Client: The target is a four helix bundle protein from Gemmatimonas.

Target sequence: MWQRAQSFAAAVYGATTTMRGRDVVSLRSQLRRASQSIAANIAEGANAAGARDFARYLQISIGSASETESHLDLARRTSVVDDAVAMPLIDEVVEIRRMLIVLRRRVLAG

Starting minibinder: SIEEFRKLLKEILRRKMKRFGLENDEELIEAIESAIEKMNEEQLRQFKEMLEKIEEKVKKGVSPEEARLRFLIALAIIV

Predicted structure:
């Protein structure tokens, strides 16, 4: 998940390079922060002392994935990011979130 | 070949999944096997090394619960 989430954050960074101007700078910053937070919290969880601690970091990553999806949807609806760019990113973050939920469930089941 | 290496890692993965009681988790297995198909040769070697380190810890007396947790953490990092 970390590898996939990091590749996703790089793709978001590239897709948001054209978001220039005062009226979109805040959305660009929030989108980049949220997408980078997905991988960062997975990596932070790698030092977990136990399953509940690891699951807590995974939950933070899941929340960041949901926030990223929300920002991408707004960027798409306002035409700040083209549909052809935004839709594949939305599909990818939804898949990342789904797998994080599965992983967290397995961590807690043991 | 790289494809033979992927096949070997999938077999190792399924054996480890069975060891930790995860063999019926088709959704997790499919996600990991899909990730293996996308890995380059260096990533495949890194994944194999992570699995070997877990096995070394088990031989040194790490509890089954700790070994299972470290396996799930390794999957989370490499996938």
């Amino acid at each position: 998940m970390w590898q996939r989430a990091q590749s996703f954050a790089a793709a978001v960074y590239g897709a948001t390079t054209t978001m220039r101007g005062r009226d979109v700078v805040s959305l660009r910053s929030q989108l980049r922060r949220a997408s980078q937070s997905i991988a960062a919290n997975i990596a932070e969880g790698a030092n977990a002392a136990g399953a509940r601690d690891f699951a807590r970091y995974l939950q933070i990553s899941i929340g960041s994935a949901s926030e990223t999806e929300s920002h991408l949807d707004l960027a798409r609806r306002t035409s700040v990011v083209d549909d052809a760019v935004a839709m594949p990113l939305i599909d990818e973050v939804v898949e990342i979130r789904r797998m994080l939920i599965v992983l967290r469930r397995r961590v807690l089941a043991g | 070949s790289i494809e033979e290496f992927r096949k070997l890692l999938k077999e190792i993965l399924r054996r480890k999944m069975k060891r930790f009681g995860l063999e019926n988790d088709e959704e997790l297995i499919e996600a990991i096997e899909s990730a293996i198909e996308k890995m380059n040769e260096e990533q495949l070697r890194q994944f194999k090394e992570m699995l070997e380190k877990i096995e070394e810890k088990v031989k040194k007396g790490v509890s089954p619960e700790e070994a299972r947790l470290r396996f799930l953490i390794a999957l989370a990092i490499i996938v």

Consultant: All structures here, and all verdicts on whether binding rises, falls or holds, are computed rather than measured.

Client: What does A76E do in the binder's helix 4?

Consultant: A76 forms backbone hydrogen bonds with target M1 and W2. The variant scores far below the starting design, which remains the template. It cannot be placed reliably on the target, probably because this close, largely nonpolar site cannot accommodate a longer, charged side chain.

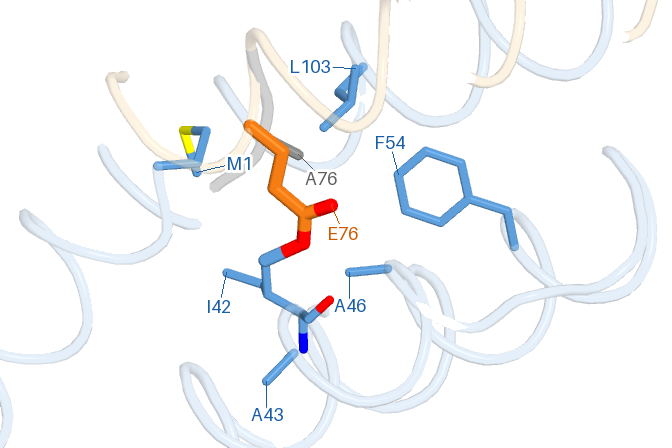
A76E beside target M1, I42, A46 and F54, with the old side chain gray, the new one orange and target residues blue. In every panel, a dashed line is a polar contact in that particular model; the discussion ignores those that don't recur across predictions.

Client: And E27R/I77Y?

Consultant: E27, in helix 2, touches target V102 and forms a salt bridge with R98; I77 rests on target A46. The pair underperforms in silico. R27 faces the like-charged R98, Y77 meets target W2, and binder V79 loses its backbone bond to target R4. Either repulsion or added bulk could be responsible.

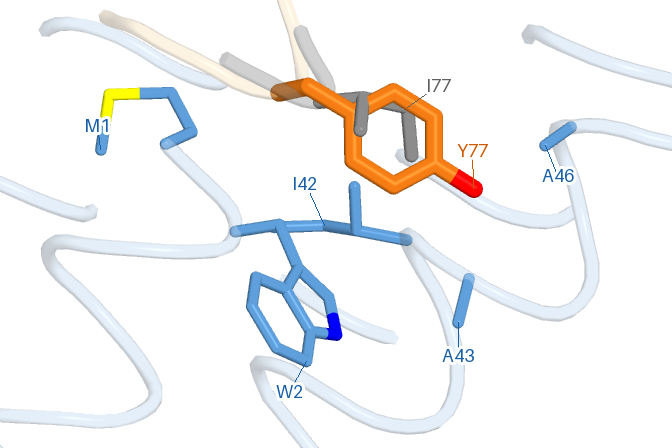
I77Y with target W2, I42 and A46.

Client: What about I78G?

Consultant: I78, at the end of helix 4, only grazes target Q3. The modelled interface improves greatly, and this becomes the template. G78 makes equally little contact, but binder L28 gains packing against target L103, and E27 switches its salt bridge to target R105. Shedding a bulky side chain may let the binder settle differently.

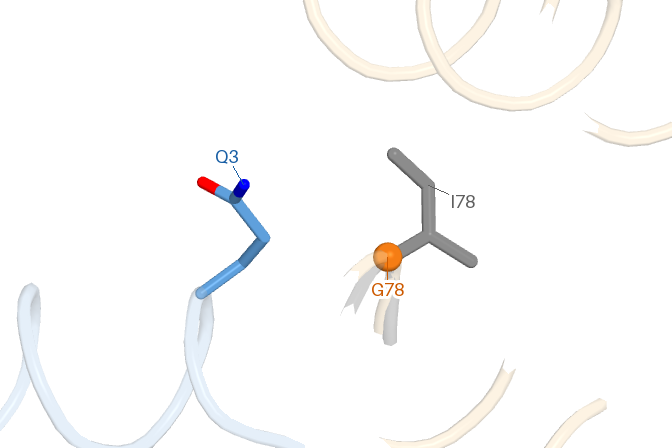
I78G next to target Q3.

Client: How does L72A fare?

Consultant: L72, in helix 4, nestles against target L103, R106 and V107. The substitution is computed to be highly unfavorable. No dependable binding arrangement emerges, suggesting that alanine is too short to fill this patch.

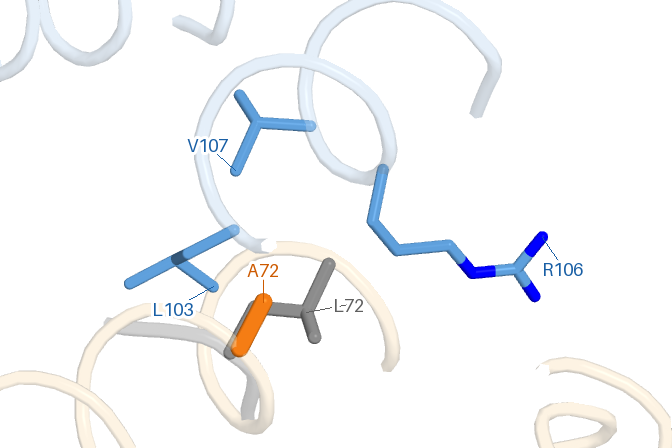
L72A with target L103, R106 and V107.

Client: What happens with S34E?

Consultant: S34, in helix 2, scarcely reaches target R4 and E95. The variant scores below the template. E34 pairs with target R98 but also approaches E95, and binder A31 loses contact with target M99. Repulsion and lost packing likely outweigh the new salt bridge.

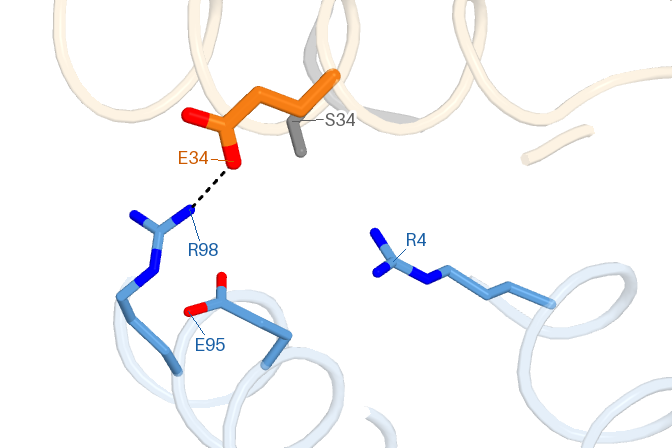
S34E among target R4, E95 and R98.

Client: And D25I/L28R?

Consultant: Loop residue D25 forms a salt bridge with target R106, while L28 in helix 2 lies against V102, L103 and R106. The pair is expected to reduce affinity sharply. The binder's placement becomes uncertain. Removing an acid and adding a positive charge near R106 plausibly hurts, though neither substitution is isolated.

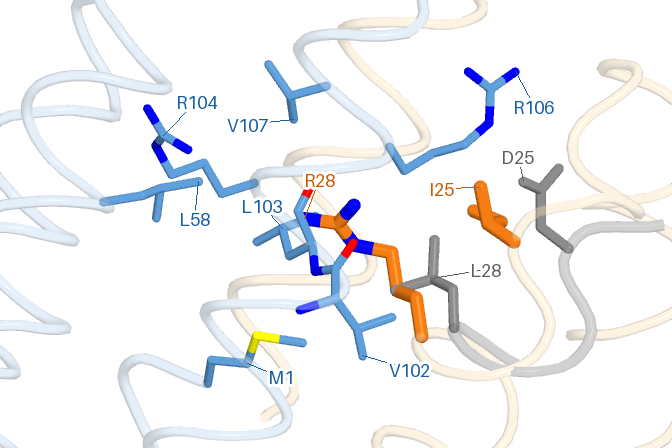
D25I/L28R overlaid on the template's pose, with target V102, L103 and R106.

Client: What does L72Y do?

Consultant: L72 sits against target L103, R106 and V107. With tyrosine, the modelled interface deteriorates severely. Y72 keeps those neighbors, but binder L22 and L28 lose packing on R106 and L103, respectively. The larger ring may wedge nearby surfaces apart.

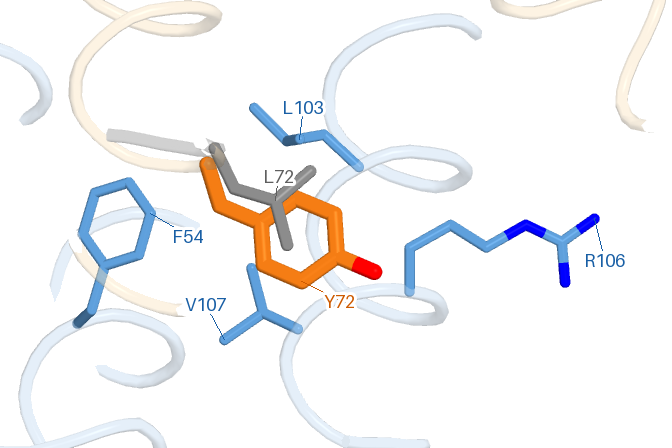
L72Y with target F54, L103, R106 and V107.

Client: How about E27D/A31V?

Consultant: E27 touches target V102 and pairs with R105; A31 contacts target M99. This variant outperforms the template in silico, and both substitutions carry forward. D27 gives up the salt bridge, V31 reaches both M99 and V102, and binder E30 pairs with target R98. Fuller hydrophobic packing is a plausible cause, but the credit cannot be divided.

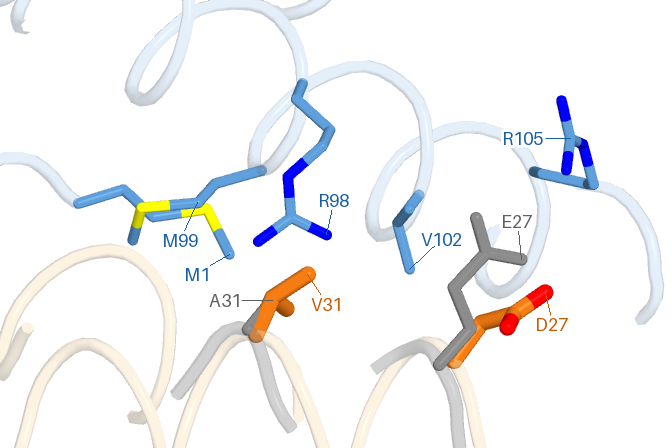
E27D/A31V with target R98, M99, V102 and R105.

Client: And V31E?

Consultant: V31 covers target M99 and V102. The variant scores far below the template. E31 forms a salt bridge with target R106 instead, and binder L22 and D25 lose their hold on that arginine. A charge seems poorly suited to the nonpolar spot that alanine and valine both occupy.

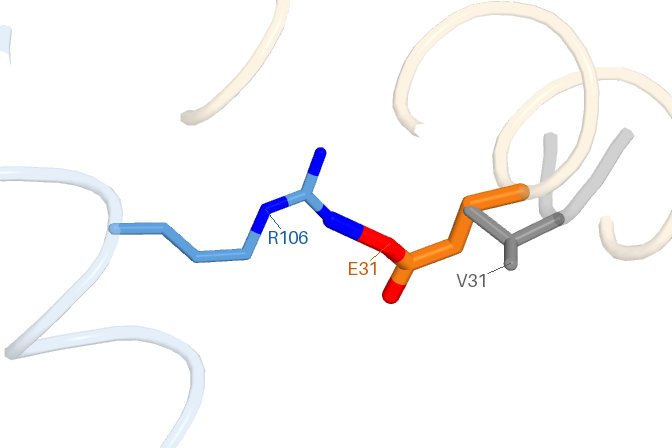
V31E with target R106, the template overlaid on the variant's pose.

Client: What comes of I32L?

Consultant: I32, in helix 2, only brushes target M1. Predicted binding is essentially unchanged, so the template stays. Leucine is just as peripheral, and new polar contacts from binder S34 and K38 to target E95 bring no evident benefit.

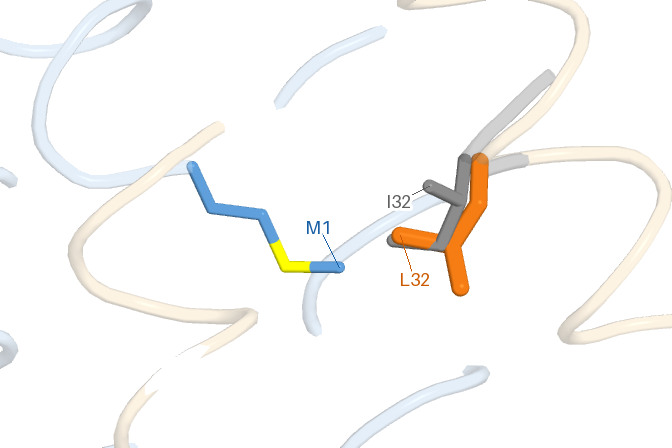
I32L near target M1.

Client: What about D25S/G78A?

Consultant: D25 pairs with target R106, and G78 lies at the fringe of target Q3. The variant scores level with the template and is not retained. S25 still touches R106, while binder D27 takes over the salt bridge, which may compensate. A78 hardly contacts Q3 and is perhaps small enough to be tolerated.

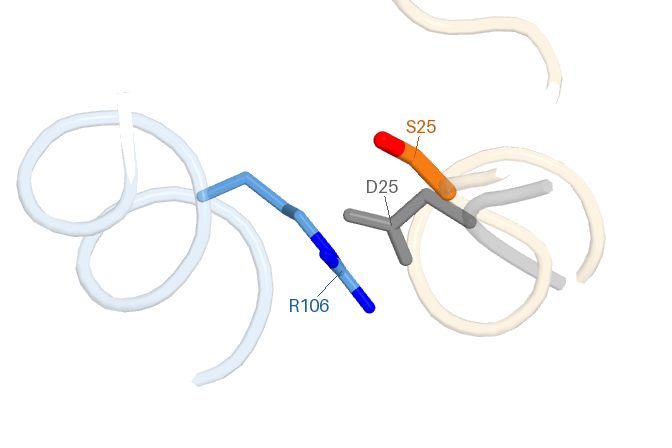
D25S beside target R106.

Client: And D27E/E65K?

Consultant: D27 lightly touches target V102 and R105; E65, in helix 4, has no consistent partner. The pair is computed to be neutral, leaving the template in place. E27 regains V102 packing and the R105 salt bridge, while K65 skims target G110. That bridge therefore seems to add little.

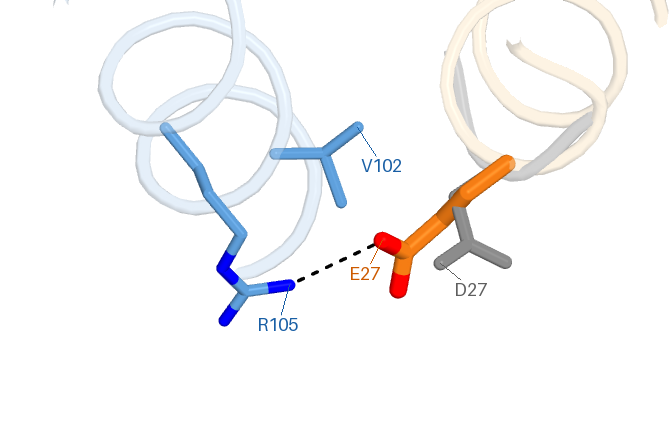
D27E with target V102 and R105.

Client: How does L28Y/K38D fare?

Consultant: L28 contacts target V102, L103 and R106, and K38 in helix 2 sits near the like-charged target R4. The variant underperforms badly in silico. Y28 keeps the same partners and D38 pairs with R4, but binder L72 loses L103. Crowding by tyrosine may outweigh the charge match, although the two effects are not separated.

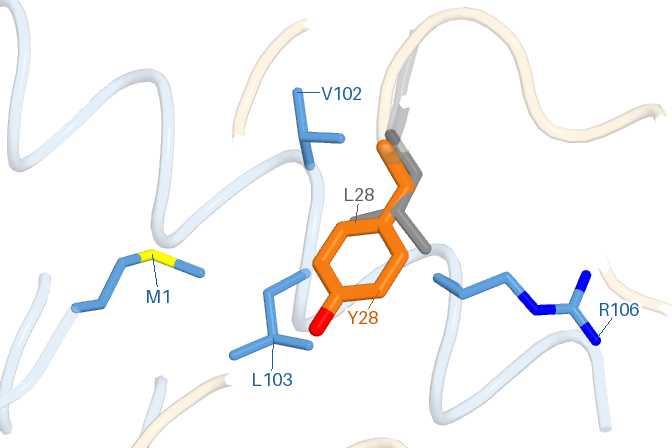
L28Y with target M1, V102, L103 and R106.

Client: What happens with L72W/I77T?

Consultant: L72 occupies its patch on target L103, R106 and V107, while I77 leans on target W2 and A46. The pair is computed to be strongly unfavorable. W72 trades R106 for target F54, T77 makes only faint contacts, and binder V79 loses its backbone bond to target R4. Excess bulk at 72, lost hydrophobic surface at 77, or both could explain it.

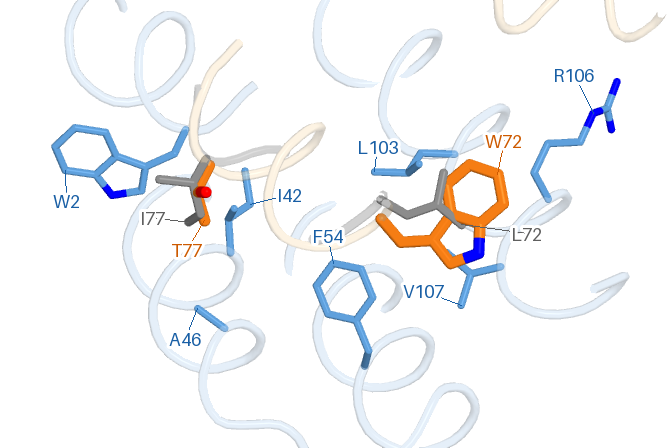
L72W/I77T with target W2, A46, F54, L103 and V107.

Client: And V79M?

Consultant: The binder's terminal V79 touches target M1 and makes backbone hydrogen bonds with M1 and R4. Expected affinity stays about the same, as does the template. M79 preserves these contacts, presumably because backbone pairing depends little on this side chain.

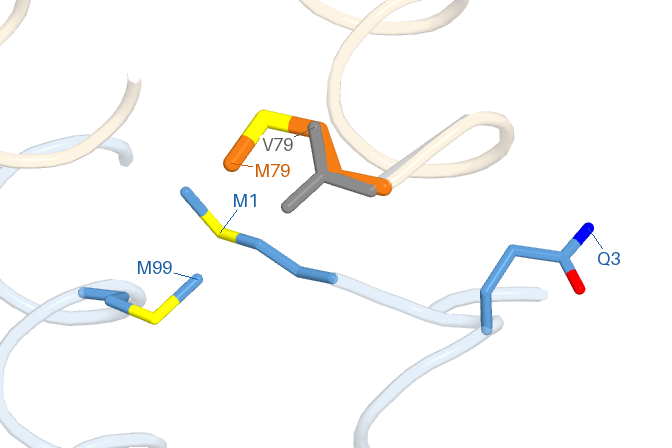
V79M with target M1, Q3 and M99.

Client: What does D27E/R68Y do?

Consultant: D27 grazes target V102 and R105, and R68 in helix 4 hydrogen-bonds to the backbone of target G110. The modelled interface deteriorates greatly. The binder shifts, and neither new residue holds a stable contact. Since D27E is tolerated alongside E65K, replacing the arginine is the likelier cause.

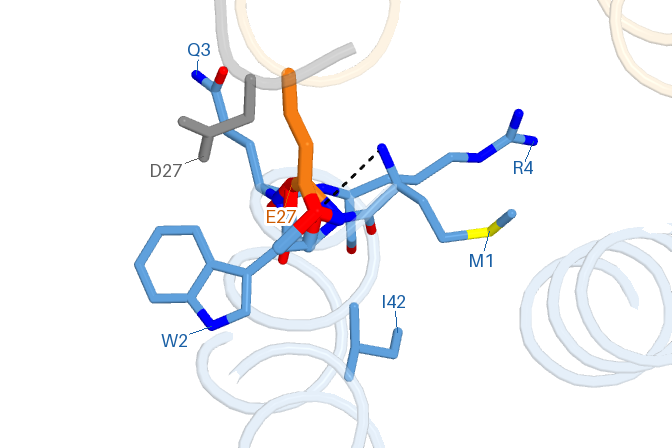
D27E with target M1, W2, Q3 and R4, the template overlaid on the variant's pose.

Client: What about I73H?

Consultant: I73, in helix 4, lies against target A46 and F54. The variant scores on a par with the template and is not adopted. H73 keeps both contacts and adds a hydrogen bond to the A46 backbone, which may offset its greater polarity.

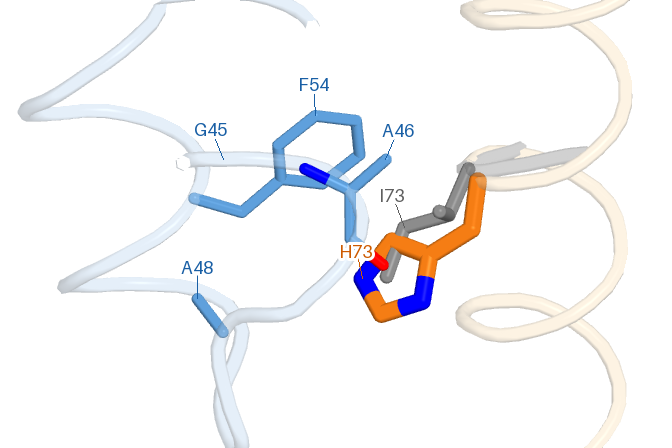
I73H with target G45, A46, A48 and F54.

Client: Which design comes out best overall?

Consultant: The one carrying E27D/A31V/I78G, which scores far above the start.

Its sequence: SIEEFRKLLKEILRRKMKRFGLENDEDLIEVIESAIEKMNEEQLRQFKEMLEKIEEKVKKGVSPEEARLRFLIALAIGV

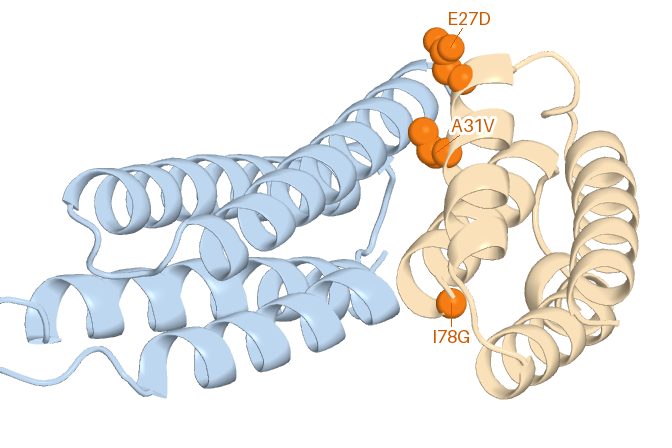
The final complex, with the target pale blue, the binder pale orange and the side chains that differ from the start as orange spheres.

Client: So what does this target want from a binder?

Consultant: The predictions favor medium-sized hydrophobic side chains at the center: binder L28, V31 and L72 against target M99, V102, L103, R106 and V107, and binder I77 against target W2 and A46. They also favor small residues at binder 76 and 78, where the backbone of 76 and 79 pairs with the target's N-terminus.

At the rim, the models support keeping binder R68 and an acid within reach of target R106. Binder positions 32, 73 and 79 accept leucine, histidine and methionine, respectively.

They disfavor glutamate at binder 31, 34 or 76, shrinking L72 or making it aromatic, and, less certainly, arginine or tyrosine at 28. A new salt bridge is not expected to make up for disturbed packing.